A surface that mixes hydrophobic side chains with charged ones poses a double problem: a binder must shield the first from water without burying the second unpaired. The site here, made of helices, loops and a short strand, belonged to a DUF433 domain-containing protein from the Terrabacteria group.

Target sequence: MYDIEREIEERIVRDPEILKGKPVIRGTRISVGIIIDRLWNGVTPEEIVEDYPSLSLDDVRAALAFHLRQTDVTSASA

Starting nanobody: QVQLVESGGGSVQPGGSLRLSCVVSGYIDSITHKGWFRQVPGKGLEWVSGIKVSTGKTYYADSVKGRFTISQDNAKNTVYLQMNSLKPEDTAMYYCAAREKNYVTGRYRDYWGKGTQVTVSS

Computed backbone of the complex, before any changes:
């Protein structure tokens, strides 16, 4: 069973030494915020992974899920 | 501040069509983008489509290009997703979203609806 909370915990980290503690993908300096900004500007998840080869599509999904939980969302956490 | 209400979901057989609607209300003058995301059973959340409000430029995930069309009616503050040639893989909870820019700080805020279910099965 896919577990959104587990994916977020495994893939999204905060480290004061990395971008002043902004949430990033584990093992990278790629922030959740920049992933979301690219999606809104029409860069597809596949293109994001091409541009940032250290990312997987699951990382993009986790970033989106994390972002959704930080906003007023009731149904995405299942 | 900003509320989004989706409608138009339902059950349809493969090859069928549905049209989703999303009414955006509240303080909408600073909304720069509107879009659709979906939560696929057994998978995570996926981006589907977006539209830039000021230009009407549209964007699509590769998996839906040629089958889905996003559009907007600014007089009604409504964004639509026309879904044609539906496949079982399109089964998901579909969420409308809107992005607000604060022009003083330069920061973005995203708003989400509660979703509308689309089910594609024979």
């Amino acid at each position: 069973m896919y577990d959104i909370e587990r994916e977020i915990e495994e893939r999204i980290v905060r480290d004061p030494e990395i971008l002043k503690g902004k949430p990033v993908i584990r093992g990278t300096r790629i922030s959740v915020g920049i992933i979301i900004d690219r999606l809104w500007n029409g860069v597809t998840p596949e293109e994001i992974v091409e541009d940032y080869p250290s990312l997987s599509l699951d990382d993009v999904r986790a970033a989106l899920a994390f972002h959704l939980r930080q906003t007023d969302v009731t149904s995405a956490s299942a | 501040q900003v509320q989004l209400v989706e409608s138009g979901g339902g059950s349809v057989q493969p090859g069928g069509s549905l049209r989703l609607s999303c009414v955006v209300s509240g303080y909408i003058d600073s909304i720069t983008h509107k879009g659709w995301f979906r939560q696929v059973p057994g998978k995570g959340l996926e981006w589907v489509s977006g539209i830039k409000v000021s230009t009407g430029k549209t964007y699509y995930a590769d998996s839906v290009k040629g089958r889905f069309t996003i559009s907007q009616d600014n007089a009604k503050n409504t964004v639509y997703l026309q879904m044609n040639s539906l496949k079982p893989e399109d089964t998901a909870m579909y969420y409308c979203a809107a992005r607000e820019k604060n022009y003083v700080t330069g920061r973005y805020r995203d708003y989400w609806g509660k979703g509308t279910q689309v089910t594609v099965s024979s």

All structures were computed, and every verdict on binding is a prediction from the modelled interface, not a measurement. Numbering runs sequentially along each chain, without an antibody scheme. Mutations were always in the binder and were made on the template, the best design so far.

The first mutant combined Arg109His and Asp110Ile in CDR3. Arg109 had no steady contact, while Asp110 packed against and hydrogen-bonded to target Trp40 and His67. Following these mutations, predicted binding was greatly reduced. No reliable pose emerged, possibly because isoleucine cannot supply those side-chain hydrogen bonds.

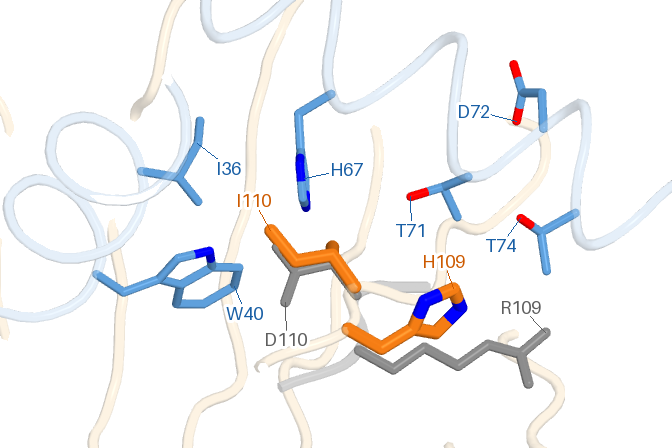
Asp110Ile and Arg109His near target Trp40, His67 and Asp72, with old side chains gray, new ones orange and target residues blue. Only one of the repeated predictions is pictured each time, with dashes for its possible hydrogen bonds; some don't hold up in repeat predictions, and the text doesn't count them.

His33Tyr in CDR1 came with Gly56Ser in CDR2. His33 lay against target Trp40, and Gly56 had no regular partner. On this prediction, the pair would make binding weaker. The pose was too uncertain to show why.

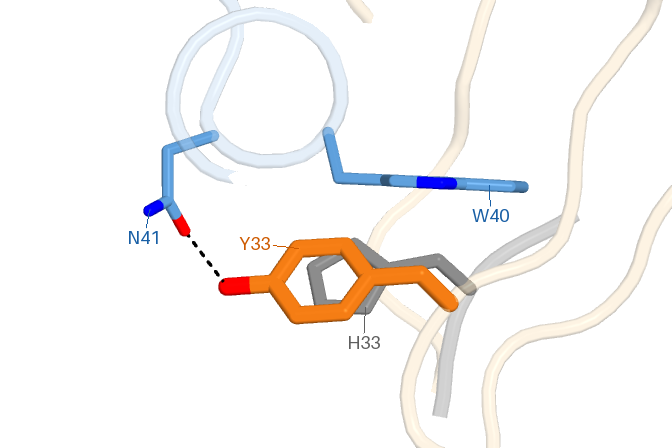
His33Tyr beside target Trp40 and Asn41.

Gly35Glu (CDR1) and Tyr108Phe (CDR3) replaced residues that grazed target Trp40 and Asp37, respectively. Given both, the binder was predicted to bind far worse. No dependable complex formed, perhaps because a carboxylate was being buried beside the indole ring.

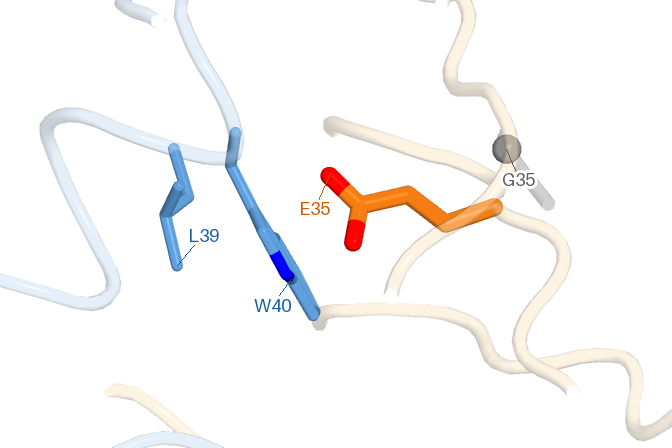
Gly35Glu near target Leu39 and Trp40.

Arg99Lys changed a CDR3 residue that formed a salt bridge with target Asp37 and packed on Trp40. Following this mutation alone, predicted binding fell sharply, and the pose became uncertain. Positive charge was apparently not enough: arginine's flat guanidinium group can pair with a carboxylate while lying against a ring, which lysine does less well.

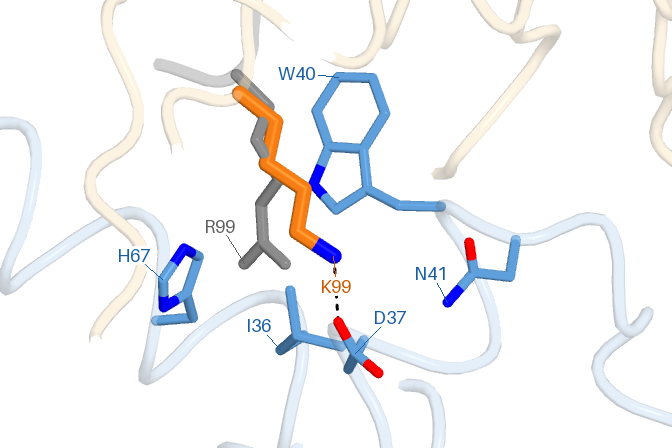
Arg99Lys near target Asp37 and Trp40.

Gly35Asp and Ala97Leu enlarged two small residues at target Trp40, which Gly35 brushed and Ala97, in CDR3, rested against. The prediction was that binding would be much weaker. With no trustworthy pose, buried charge and crowding both remained possible causes.

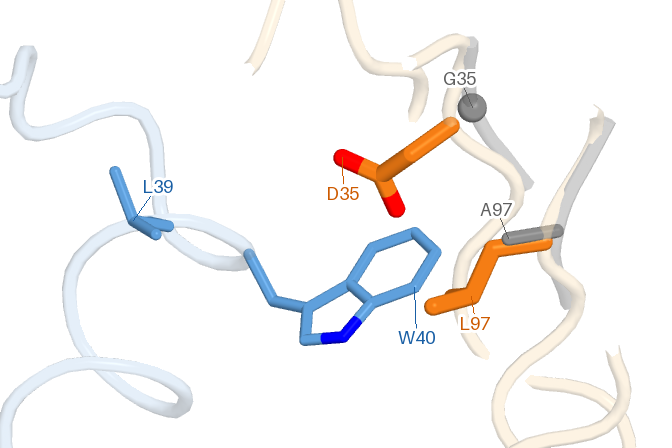
Ala97Leu and Gly35Asp laid onto the earlier design's pose, near target Leu39 and Trp40.

His33Tyr was then tried alone, again replacing the histidine against target Trp40. The mutant was predicted to bind worse. Tyr33 kept that packing and added a hydrogen bond to target Asn41, so the contacts did not explain the loss.

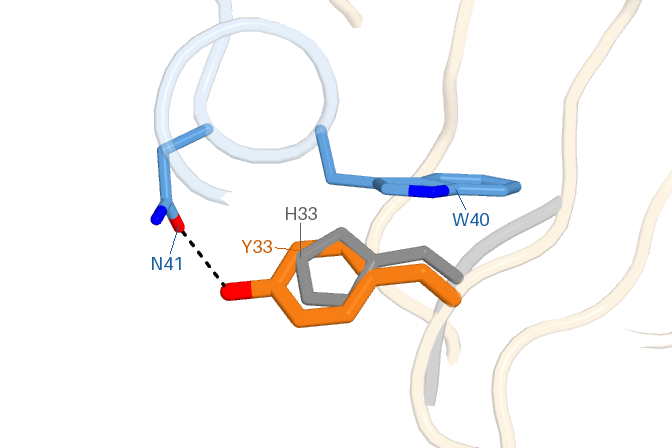
His33Tyr with target Trp40 and Asn41.

Tyr111Arg altered a CDR3 position without a lasting target contact. Following the mutation, predicted binding was enhanced, and this mutant became the template. Arg111 only skimmed target Val73, but framework Phe37 gained packing on target Leu68, and Leu45 on target Ala65. The benefit may have come from better seating, or from added positive charge facing an acidic target.

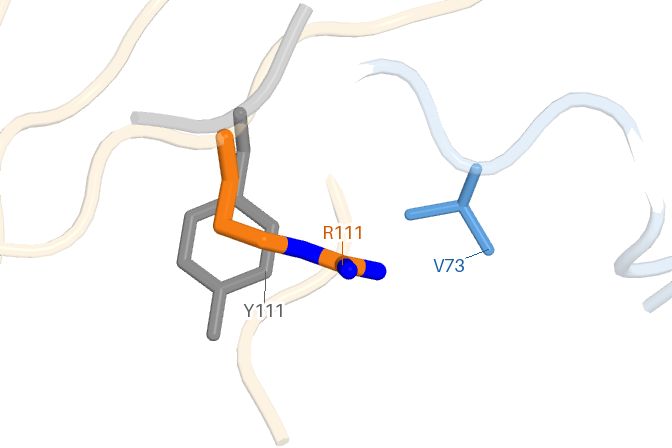
Tyr111Arg beside target Val73.

Tyr59Ser in CDR2 was paired with Tyr108Phe. Tyr59 covered target Asn41 and Gly42, while Tyr108 scarcely reached Asp37. On this prediction, binding would be stronger, so both were carried forward. Ser59 still met Gly42, and Phe108 made a backbone-to-backbone hydrogen bond with target Ser75. CDR3 may have settled against the target's strand, though neither mutation was isolated.

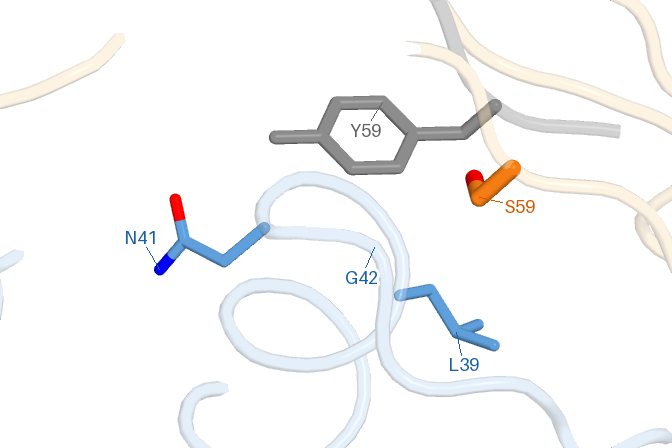
Tyr59Ser near target Leu39, Asn41 and Gly42.

Arg107Glu reversed the charge of a CDR3 residue in light contact with target Ser75. With it, the binder was expected to bind worse. Glu107 found no steady partner, and framework packing rearranged, with Phe37 leaving target Leu68 for Trp40 and Leu64. Another acid may have been unwelcome near this acidic target.

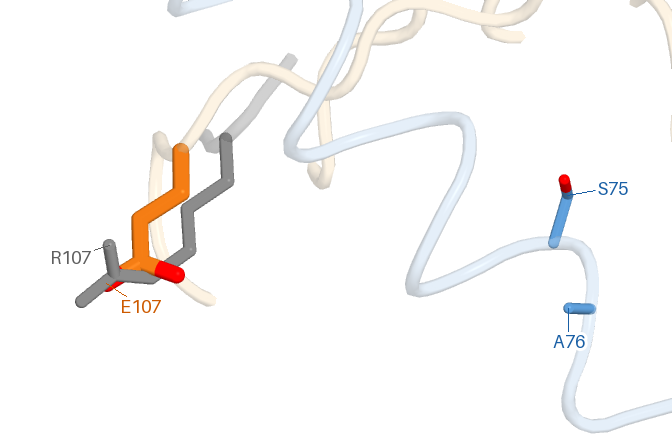
Arg107Glu near target Ser75 and Ala76.

Ser59Thr and Arg107Lys were conservative changes to residues that sat on target Gly42 and brushed Ser75, respectively. Following them, predicted binding was reduced. Thr59 stayed on Gly42 and Lys107 reached target Thr74, while framework Trp47 lost target Trp40. Charge was preserved, so side-chain shape may have mattered at either position.

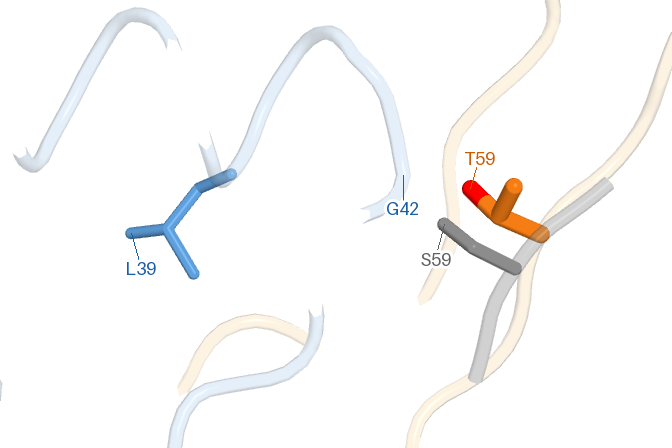
Ser59Thr near target Leu39 and Gly42.

Ala97Asp and Asp110Gln both changed residues packed on target Trp40, Asp110 also hydrogen-bonding to it and to His67. On this prediction, they would make binding far weaker. No credible pose was found. Moving a carboxylate from a polar niche to a nonpolar contact plausibly cost at both ends.

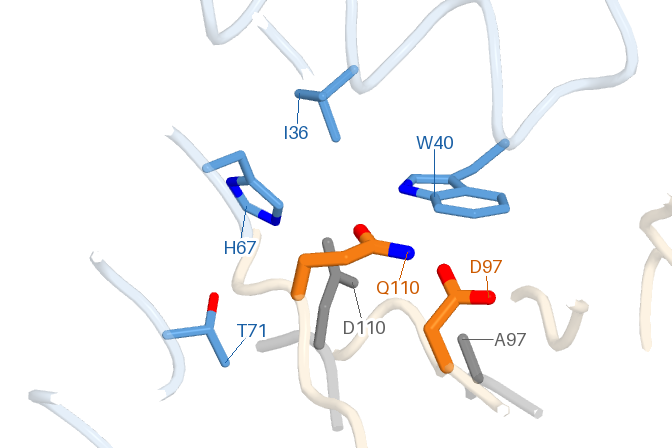
Asp110Gln and Ala97Asp near target Trp40 and His67.

Arg109Asn accompanied Asp110Glu. In this template Arg109 formed a salt bridge with target Asp72, and Asp110 bonded to Trp40 and His67. The mutant was predicted to bind much worse. Asn109 had no stable contact, and Glu110 touched both rings but hydrogen-bonded only to His67. The lost ion pair, the longer acid or both could have been responsible.

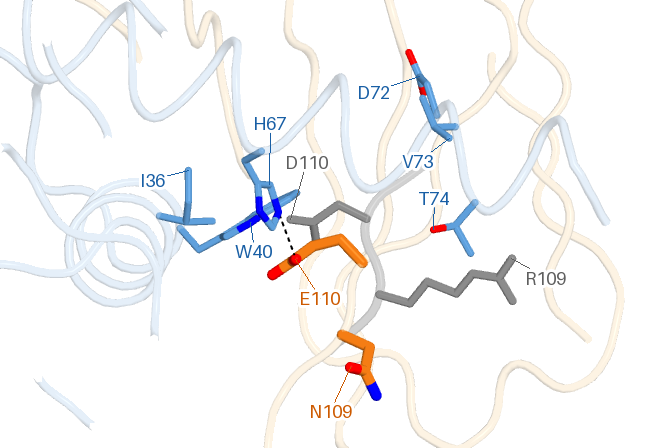
Asp110Glu and Arg109Asn near target Trp40, His67 and Asp72.

Ser59Ala and Asp110Thr replaced the serine on target Gly42 and the aspartate between Trp40 and His67. Following these mutations, predicted binding was greatly reduced. Ala59 kept Gly42 and Thr110 held His67, but position 110 lost Trp40 and the pose shifted. Aspartate may have helped set the binder's orientation by touching both rings.

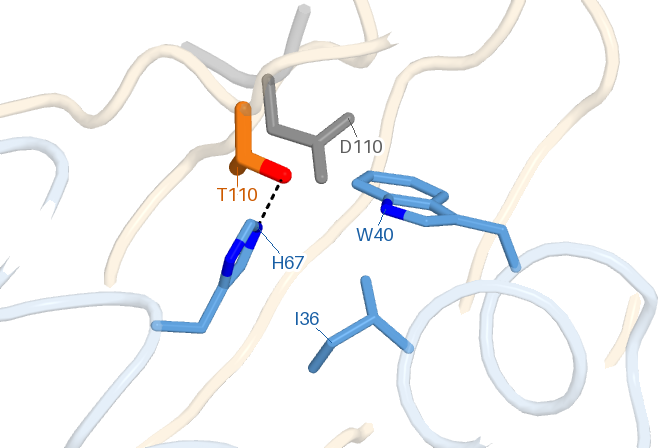
Asp110Thr near target Ile36, Trp40 and His67.

Gly35Ser and Arg107Gln changed residues with only glancing contacts, to target Trp40 and Ser75. The pair was predicted to make binding far weaker. Ser35 packed on Trp40 and His33 bonded to its backbone, but Gln107 had no steady partner and Trp47 lost Trp40. A buried hydroxyl or the missing positive charge might have outweighed the gains.

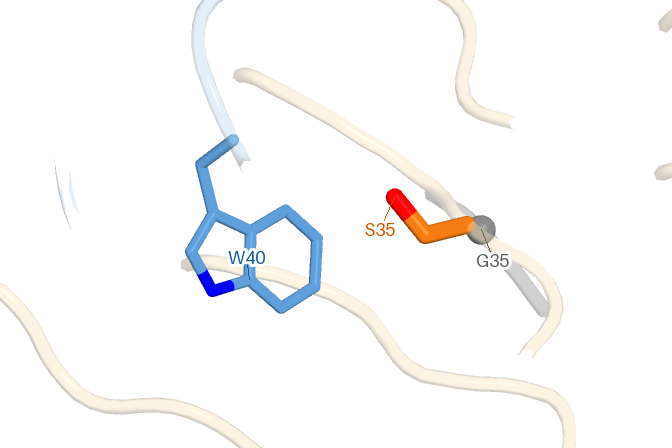
Gly35Ser beside target Trp40.

Arg99His came with the reversion Phe108Tyr. Arg99 engaged target Asp37, Trp40 and now Ser75, and Phe108 bonded to Ser75 through its backbone. Given these mutations, the binder was expected to bind far worse. The pose was unresolved, but a short, mostly neutral histidine probably could not sustain the salt bridge.

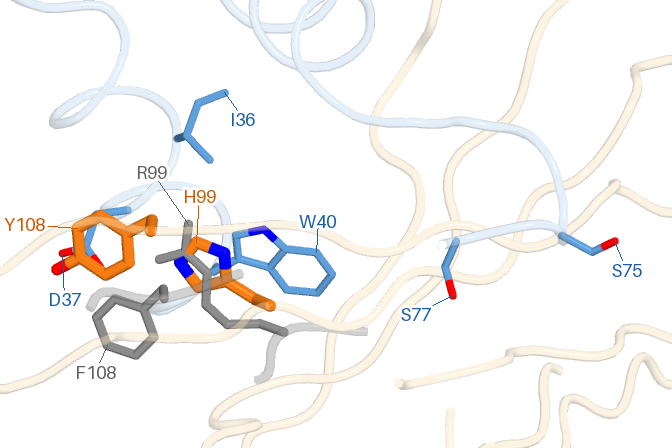
Arg99His and Phe108Tyr near target Asp37, Trp40 and Ser75.

Ala98Trp and Phe108Thr replaced a CDR3 alanine at the fringe of target Trp40 and the phenylalanine paired with Ser75. Following them, predicted binding was reduced. Trp98 hardly met Trp40 despite its bulk, and Thr108 lost the backbone bond, suggesting that the side chain at 108 influenced where the loop lay.

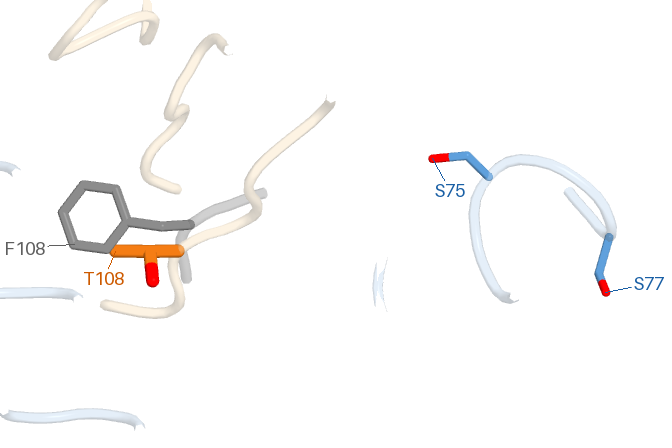
Phe108Thr near target Ser75 and Ser77.

His33Tyr returned with Gly35Leu, replacing the histidine on target Trp40 and the glycine that just reached it. On this prediction, the pair would make binding stronger, and it became the template. Leu35 packed on Trp40, while Tyr33 spread over Trp40, Asn41 and Gly42 and bonded to the Gly42 backbone. Trp47 left Trp40, gaining target Thr44, Pro45 and a hydrogen bond to the Leu39 backbone. Ala97 lost its Trp40 packing, and Asp110 its hydrogen bond there. Leucine probably filled a hydrophobic gap that acids and serine suited poorly. However, it was never tried alone, and Tyr33 had lost ground only on an earlier template, so credit could not be divided.

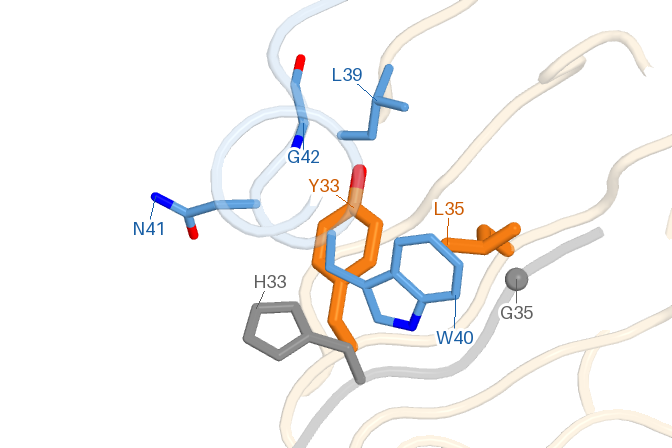
His33Tyr and Gly35Leu with target Leu39, Trp40, Asn41 and Gly42.

That mutant was the best overall. It carried His33Tyr, Gly35Leu, Tyr59Ser, Tyr108Phe and Tyr111Arg, had a confidently modelled interface, and was predicted to bind far better than the start.

Final sequence: QVQLVESGGGSVQPGGSLRLSCVVSGYIDSITYKLWFRQVPGKGLEWVSGIKVSTGKTSYADSVKGRFTISQDNAKNTVYLQMNSLKPEDTAMYYCAAREKNYVTGRFRDRWGKGTQVTVSS

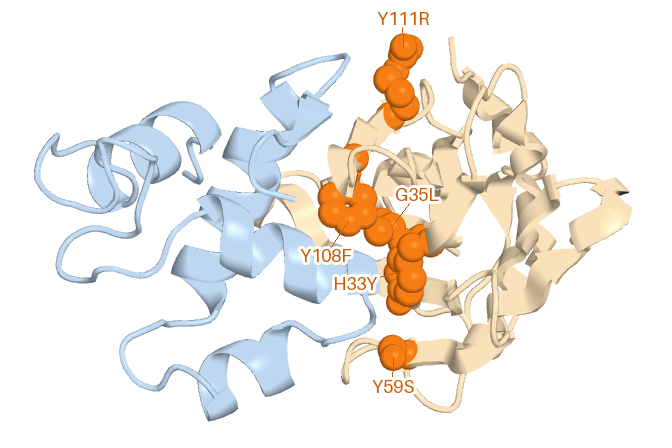
The final complex, with the target pale blue, the binder pale orange and side chains that differ from the start as orange spheres.

The predictions favored a binder built around target Trp40, with nonpolar Leu35 and aromatic Tyr33 against it and Arg99 reaching past it to target Asp37. Aspartate at 110 suited the space between target Trp40 and His67: every replacement accompanied a large predicted loss, though none was tried alone. Framework Phe37, Leu45, Trp47 and Trp112, never varied, covered the hydrophobic surface at target Leu39, Pro45, Leu64 and Leu68. At the edges, the favored design placed a small serine at 59 against target Gly42, Phe108 along the target's strand, and arginines at 109 and 111 by target Asp72. The predictions argued against replacing Arg99 even with lysine, giving up Arg107, putting acids at 35 or 97, or judging a mutation by its new contacts alone.